Designing a minibinder against a DUF4411 domain-containing protein

The target was a DUF4411 domain-containing protein from the Microgenomates group.

Target sequence: MVNKYIIDANILIDFNDYLPMDIYETQWKMIGDNIENGKIILCEAVFNEIKKSVELKEWLSDFKSLVIPCYENNILVEAKVIVNEYPKLIEVNNPGEQSDPYVIALAKLKGFTVLTNEKYSEGGKKIKIPFICKKLSIKCINTHEFYRIENWKF

Starting binder sequence: MTYKEKLEKEIAEQQYKLDEAILVYLQQPLDAEPGDERAALDSIEFQRSILEDLEAEYEELFEQ

Co-folded model of the target and the binder:
């Protein structure tokens, strides 16, 4: 059995902000190794959302050939269903920063576990990934849960 | 600006256009008129084909 985990954009952005690559070399190497072996899934929308950090873009470029496409019709249809049910998931003024519907759609269609550090919330102005995953019966874990399941120790 | 840098800029601009076309589709109601849905999907396919052509040129010229 092989568990596959689709990662949201904010994990990578937050790690780049809080875990400088020259200090946390082992953690960044283990993430990269798991993208290379197919355990961590990097989708096209997440790859394209990451624009601001030159360092993170350069790091991600090594995995470009492993990025899975997400702008195909069957995935778009599922993303549309999700956005119609949860319109607060998207922010229409920032088209290039809207990877979350694709992360959830791919997880539903391909059976991936969603990997996100967003906090669970049942209400409010923003609808969060863990809430939607619970409603759709999609497995959703944070990085500490992922590390425990996969026995990563730093 | 080098041709590589010009092409990289064109790809980024085209990615944004594709993202905009997709957002139009995603925000349509599930019971939108078939003509409106078809137009949004056609726009996505049009923008995607332009992006694919640009990316193919970039790969041919600058990648192996």
């Amino acid at each position: 059995m092989v568990n596959k985990y689709i990662i949201d954009a904010n994990i990578l952005i937050d790690f780049n902000d809080y875990l400088p690559m020259d200090i946390y070399e082992t953690q960044w190497k283990m993430i990269g190794d798991n993208i290379e072996n197919g355990k961590i899934i990097l989708c096209e929308a997440v790859f394209n959302e990451i624009k601001k950090s030159v360092e993170l873009k350069e790091w991600l470029s090594d995995f470009k050939s492993l990025v899975i496409p997400c702008y195909e019709n069957n995935i778009l249809v599922e993303a549309k269903v999700i956005v119609n049910e949860y319109p607060k998931l998207i922010e229409v003024n920032n088209p290039g920063e809207q990877s979350d519907p694709y992360v959830i759609a791919l997880a539903k269609l391909k059976g991936f576990t969603v990997l996100t550090n967003e906090k669970y919330s049942e209400g409010g102005k923003k609808i969060k990934i863990p809430f939607i995953c619970k409603k759709l019966s999609i497995k959703c874990i944070n990085t500490h849960e992922f590390y425990r399941i996969e026995n990563w120790k730093f | 600006m080098t041709y590589k840098e010009k092409l990289e800029k064109e790809i980024a601009e085209q990615q944004y256009k594709l993202d905009e076309a997709i957002l139009v589709y995603l925000q349509q109601p599930l019971d939108a008129e078939p003509g409106d849905e078809r137009a949004a999907l056609d726009s996505i396919e049009f923008q995607r084909s332009i992006l694919e052509d640009l990316e193919a040129e970039y790969e041919e010229l600058f990648e192996q």

All structures and outcomes below were computed from predicted models of the interface, and none was measured.

1. The first variant made two binder edits, Asp19Thr + Arg48Met. Asp19 had rested against the target's Pro95 and Gly96, while Arg48 lay against target Tyr71 and hydrogen-bonded to its backbone. The variant scored level with the parent sequence, here the starting binder, which was kept. Thr19 touched only Gly96 and Met48 had no steady partner, so the lost contacts seemed dispensable.

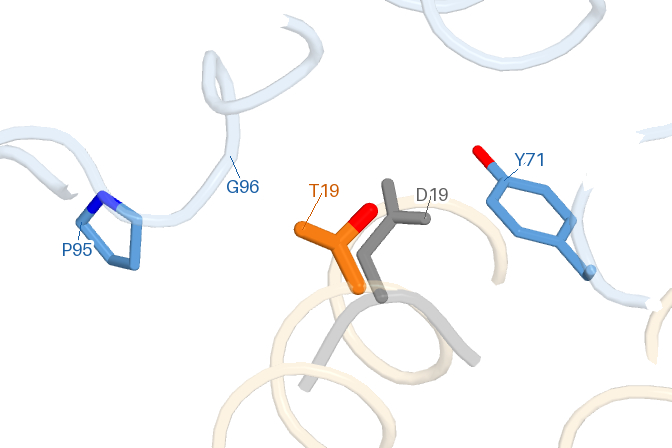
Asp19Thr near target Tyr71, Pro95 and Gly96, with the old side chain gray, the new one orange and target residues blue. Here and below, any dashes link polar atoms that lie close in one sampled model; the text goes by what most predictions agree on, which may be fewer bonds.

2. Tyr25Gln + Leu30Asp changed a ring that had leaned on target Leu76 and Lys80, and a loop leucine that met target Lys80, Val81 and Asn84. This variant scored far below the parent sequence. No reliable binding arrangement was predicted, perhaps because both polar replacements removed hydrophobic cover from one target helix.

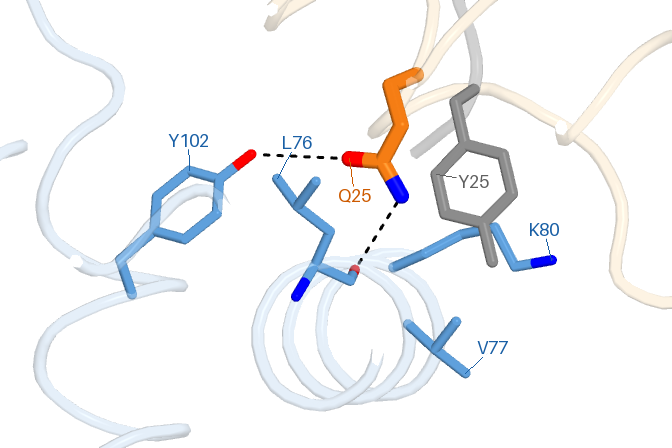
Tyr25Gln with target Leu76, Val77, Lys80 and Tyr102.

3. Leu26Val + Leu30Asn altered the same loop leucine along with Leu26, which had nestled against target Ala79, Lys80 and Val83. The pair scored below the parent sequence. Val26 kept all three partners, whereas Asn30 held Asn84 but lost Lys80 and Val81. That pointed toward position 30, although neither edit was tested alone.

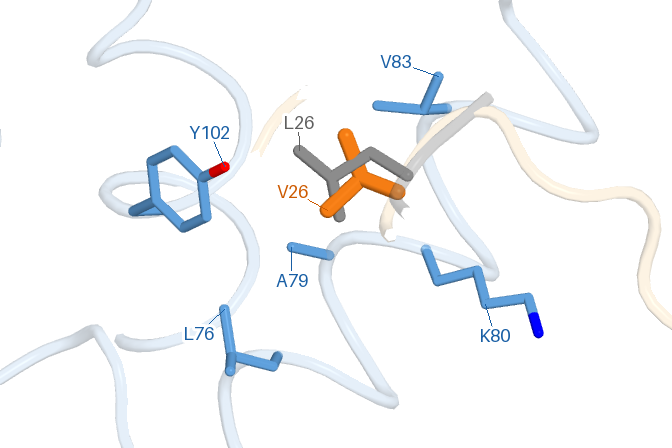
Leu26Val with target Leu76, Ala79, Lys80, Val83 and Tyr102.

4. Gln28Asn shortened a loop residue that had made a backbone hydrogen bond with target Asn84. It scored far below the parent sequence. The binder adopted a different pose, with Asn28 just grazing target Gln98. The contacts did not explain why removing one methylene mattered so much.

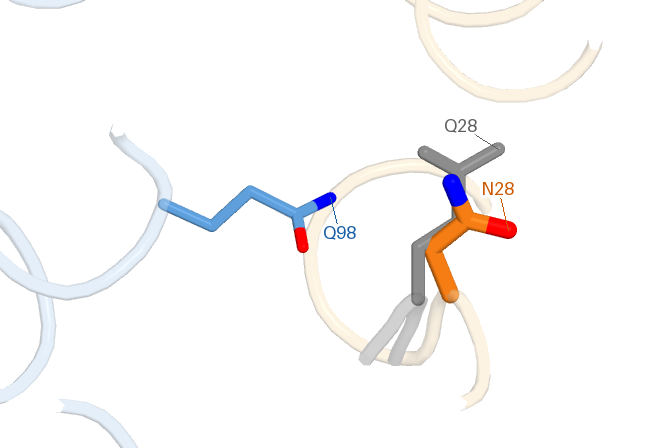
Gln28Asn near target Gln98, with the old binder laid onto the new pose.

5. In Leu18Phe + Tyr25Phe, the old leucine had touched target Tyr71, and the tyrosine target Leu76 and Lys80. The variant scored above the parent sequence and replaced it. Phe18 stayed on Tyr71, Phe25 added target Val77, and binder Leu41 reached target Asn73. Either a larger surface against Tyr71 or a hydroxyl-free ring on the hydrophobic patch could have helped.

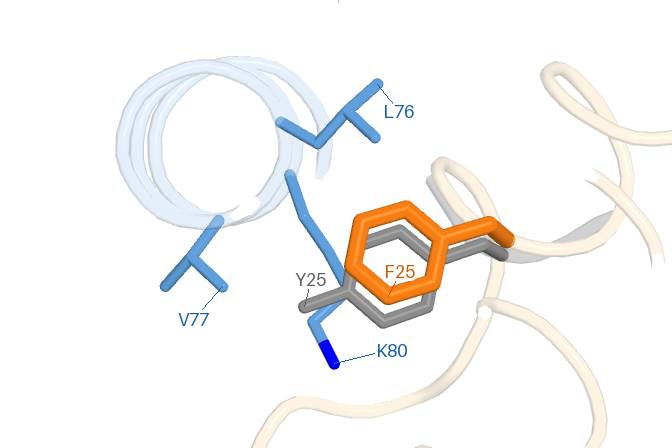
Tyr25Phe with target Leu76, Val77 and Lys80.

6. Glu20Leu + Ile22Trp replaced residues that had contacted target Pro95 and Tyr71, respectively. The result scored far below the parent sequence. Leu20 only brushed Pro95, and Trp22 touched Tyr71 and target Leu76. Despite some gains elsewhere, binder Phe18, Phe25 and Gln27 lost target Tyr71, Val77 and Ile90, respectively, suggesting that the bulky indole displaced its neighbors.

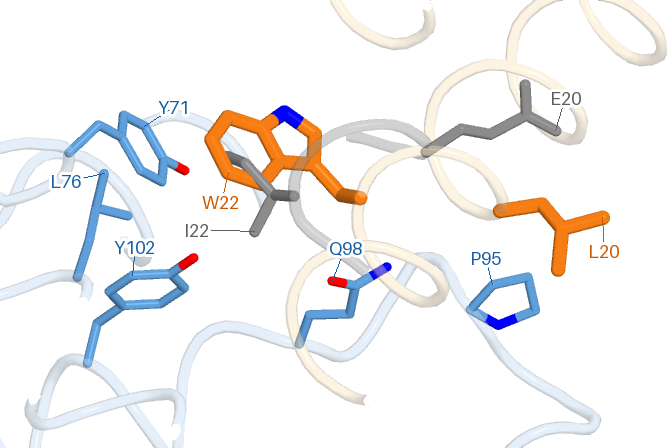
Ile22Trp and Glu20Leu with target Tyr71, Leu76, Pro95, Gln98 and Tyr102.

7. Tyr16Ser + Phe25Ala + Leu26Arg changed Tyr16, which had covered target Pro95, and the pair spanning target Leu76, Val77, Ala79, Lys80 and Val83. This combination scored far below the parent sequence, and the prediction found no convincing placement. Removing two rings and putting a charge into a hydrophobic site were both plausible causes.

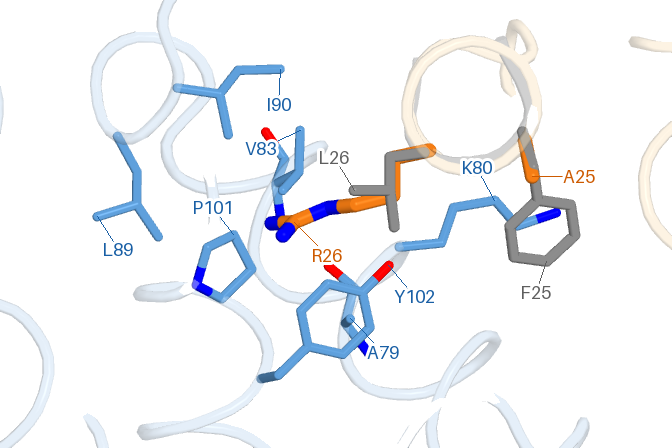
Leu26Arg and Phe25Ala, laid onto the earlier pose, near target Ala79, Lys80, Val83 and Tyr102.

8. Before Gln15Asn + Asp19Ala, Gln15 had skimmed target Asn48 and Lys51. Asp19 had by now formed a salt bridge with Lys51, besides touching Pro95 and Gly96. The variant scored about the same as the parent sequence, which stayed. Asn15 still skimmed Lys51 and Ala19 kept only Pro95, so the salt bridge apparently contributed little.

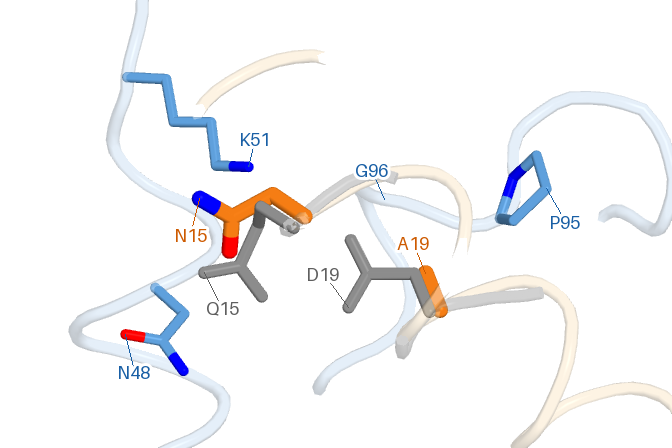
Asp19Ala and Gln15Asn with target Asn48, Lys51, Pro95 and Gly96.

9. Ile22Val + Leu26Gln + Glu37Leu altered the contact with target Tyr71, the leucine against target Ala79, Lys80 and Val83, and a salt bridge to Lys80. Together they scored far below the parent sequence. No dependable complex emerged. Lost hydrophobic packing, the lost charge pair or both may have been responsible.

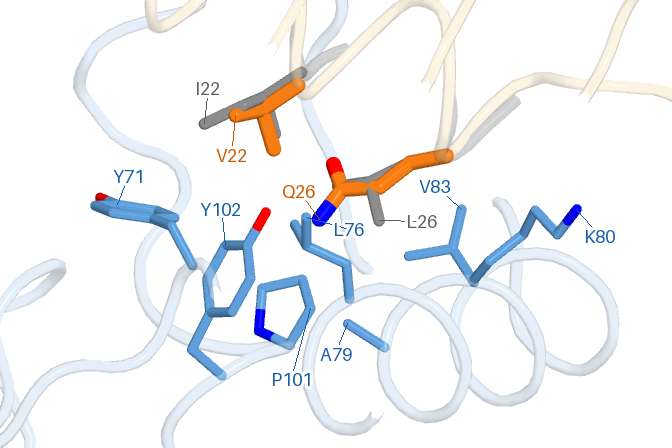
Leu26Gln and Ile22Val, laid onto the earlier pose, near target Tyr71, Ala79, Lys80 and Val83.

10. Next came Glu20Asp + Arg48Lys + Glu63Tyr. Glu20 had touched target Pro95, Arg48 had bonded to target Glu44 and the Tyr71 backbone, and Glu63 had grazed target Lys64. The variant scored on a par with the parent sequence and was not kept. Lys48 preserved the Glu44 salt bridge and lay against Tyr71, Asp20 brushed Pro95, and Tyr63 had no steady partner. All three positions appeared tolerant.

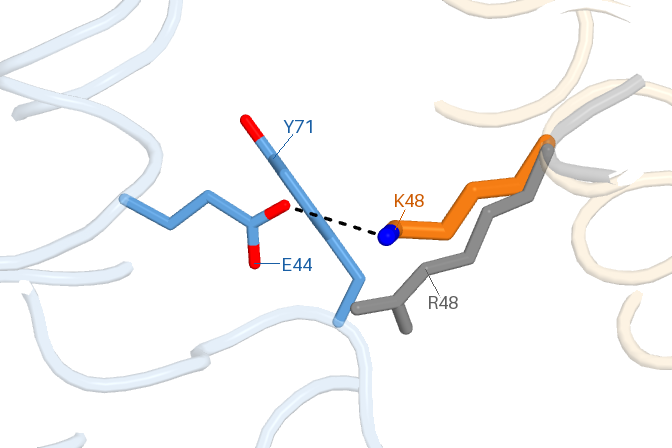
Arg48Lys with target Glu44 and Tyr71.

11. Gln14Thr changed a first-helix residue with no lasting target contact. It scored much like the parent sequence, which remained. Thr14 made no steady contact either, as expected for a position outside the interface.

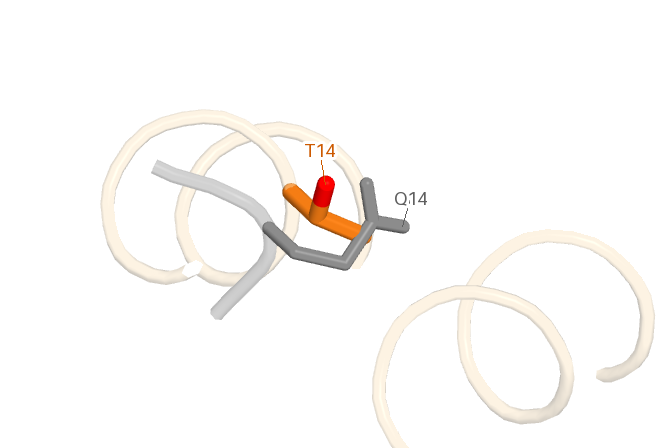
Gln14Thr, with no target residue close enough to be drawn.

12. Leu30Phe put a ring where leucine had packed against target Lys80, Val81 and Asn84. The variant scored below the parent sequence. Phe30 touched Val81 and made a backbone hydrogen bond with Asn84, but no longer packed against Lys80 or Asn84. Taken with the earlier polar replacements, this suggested a need for leucine's shape as well as its hydrophobicity.

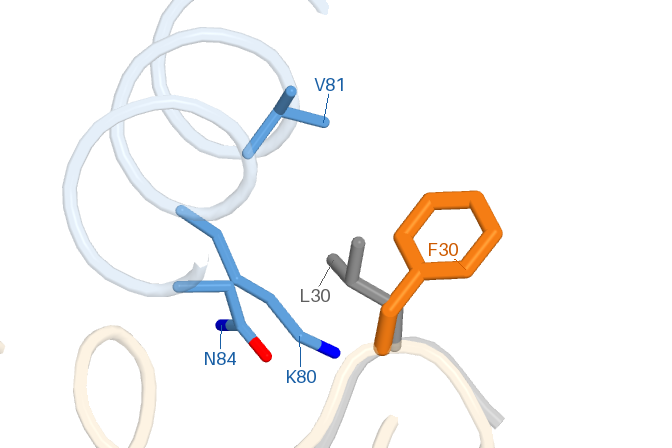
Leu30Phe with target Lys80, Val81 and Asn84.

13. Asp19His exchanged the aspartate that had paired with target Lys51 and rested on Pro95 and Gly96. Scoring above the parent sequence, it became the new parent. His19 lay against target Gly96 and Glu97 and hydrogen-bonded to Glu97. Since variants with threonine or alanine here had gained nothing, the benefit probably came from the imidazole's new contacts more than from removing the acid.

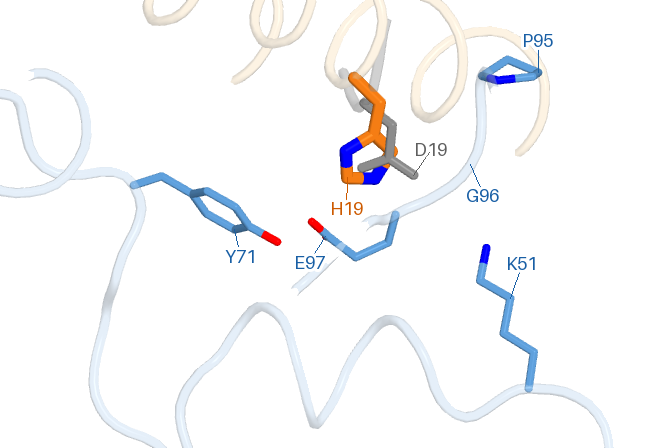
Asp19His with target Lys51, Tyr71, Pro95, Gly96 and Glu97.

14. Ile22Leu moved the branch point of a side chain that had leaned on target Tyr71. It scored level with the parent sequence and was set aside. Leu22 kept the same partner, so the site seemed to accept either isomer.

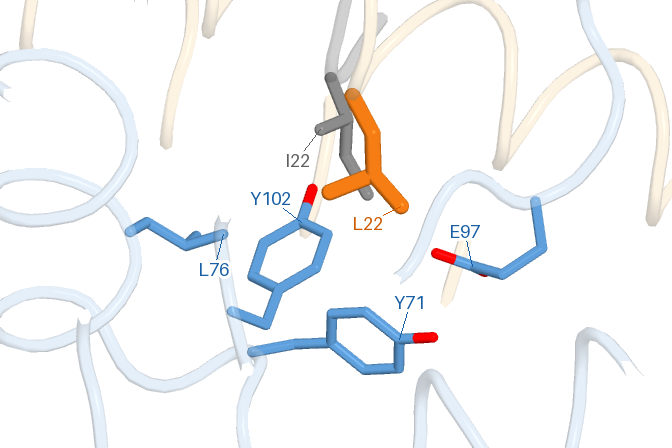
Ile22Leu with target Tyr71, Leu76, Glu97 and Tyr102.

15. Ile22Leu + Ala32Val + Arg48His combined that swap with two others. Ala32 had lacked a steady partner, while Arg48 had touched target Tyr71 and formed salt bridges with target Glu44 and Glu72. The trio scored above the parent sequence, and all three edits were carried forward. Leu22 added target Tyr102, Val32 grazed target Lys80, and His48 kept Tyr71 and hydrogen-bonded to Glu44. Binder Glu52 also came near Glu44, a potential repulsion. Because Ile22Leu alone had been neutral, the gain presumably required at least one other edit.

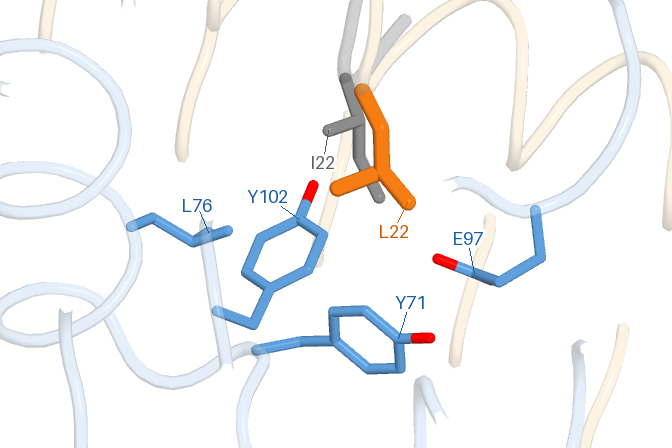
Ile22Leu with target Tyr71, Leu76, Glu97 and Tyr102.

16. In Gln27Thr + Arg38Gln, Gln27 had packed against target Ile90 and Val92, and Arg38 had made no steady contact. The variant scored about even with the parent sequence, which was retained. Thr27 only grazed its two partners and Gln38 brushed target Asn73. Binder Leu26 picked up target Lys80, perhaps offsetting the looser fit.

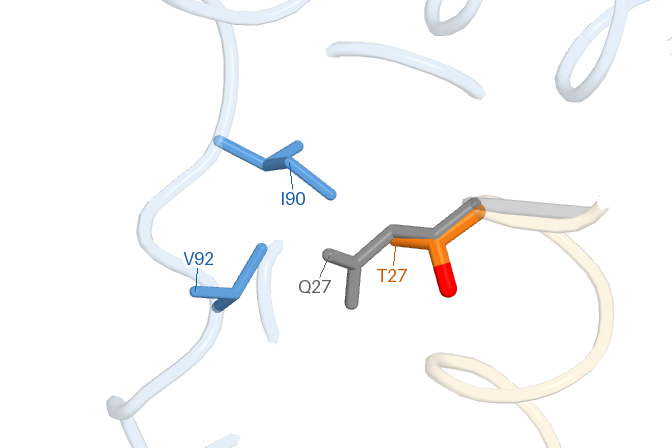
Gln27Thr with target Ile90 and Val92.

17. Gln27Thr + Ser43Ala paired the same edit with one at a second-helix serine that had no regular target partner. Again the variant scored level, leaving the parent sequence in place. Thr27 skimmed Ile90 and Val92, Ala43 found no partner, and binder Leu26 traded target Val83 for Lys80. Close packing at position 27 seemed optional.

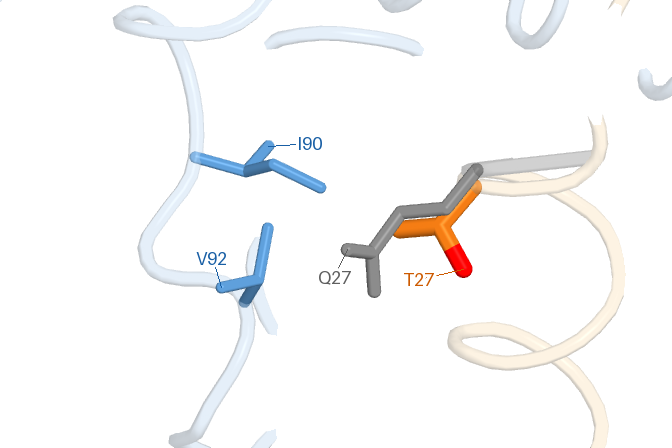
Gln27Thr with target Ile90 and Val92.

18. Leu22Pro + Val32Ile changed the leucine against target Tyr71 and Tyr102 and the valine that grazed target Lys80. The variant scored below the parent sequence. Ile32 still grazed Lys80, but Pro22 lost Tyr102, and binder Tyr16 and His19 lost target Pro95 and Gly96, respectively. Proline lacks the backbone NH that a helix needs, so it may have distorted the first helix.

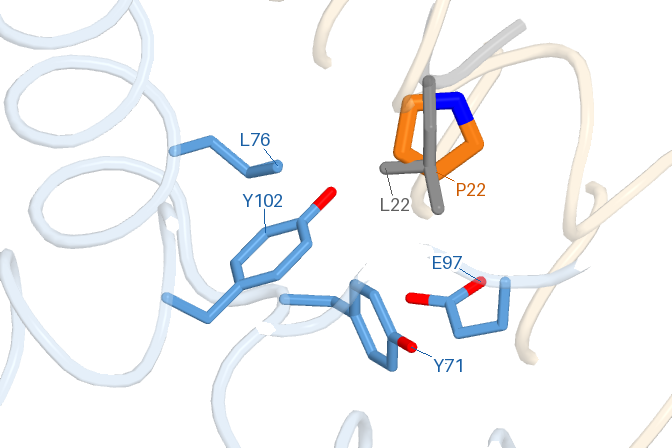
Leu22Pro with target Tyr71, Leu76, Glu97 and Tyr102.

The best design was variant 15, carrying Leu18Phe + Asp19His + Ile22Leu + Tyr25Phe + Ala32Val + Arg48His. It scored far above the starting binder, and its interface was predicted with confidence.

Final binder sequence: MTYKEKLEKEIAEQQYKFHEALLVFLQQPLDVEPGDERAALDSIEFQHSILEDLEAEYEELFEQ

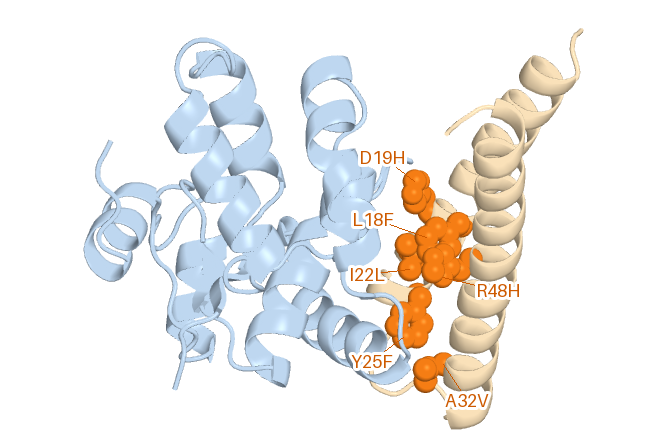
The final complex, with the target pale blue, the binder pale orange and side chains that differ from the start as orange spheres.

Against this target, the predictions favored hydrophobic cover along the helix running from Leu76 to Asn84, supplied by binder Phe25, Leu26 and Leu30. Binder Gln28 and Glu37 added polar contacts to target Lys80, with Gln28 also bonding to Asn84. Around target Tyr71, the best model had a ring at binder position 18, a medium aliphatic side chain at 22 and histidine at 48. At the target's Pro95 to Glu97 loop, histidine was favored at binder position 19, alongside Tyr16. Binder positions 14, 15, 27, 38, 43 and 63 tolerated the substitutions tried.

The clearest things to avoid, each tested alone, were asparagine at binder position 28 and phenylalanine at 30. The predictions also disfavored polar residues at 25, 26 or 30, alanine at 25, and tryptophan or proline at 22, although these were seen only alongside other edits.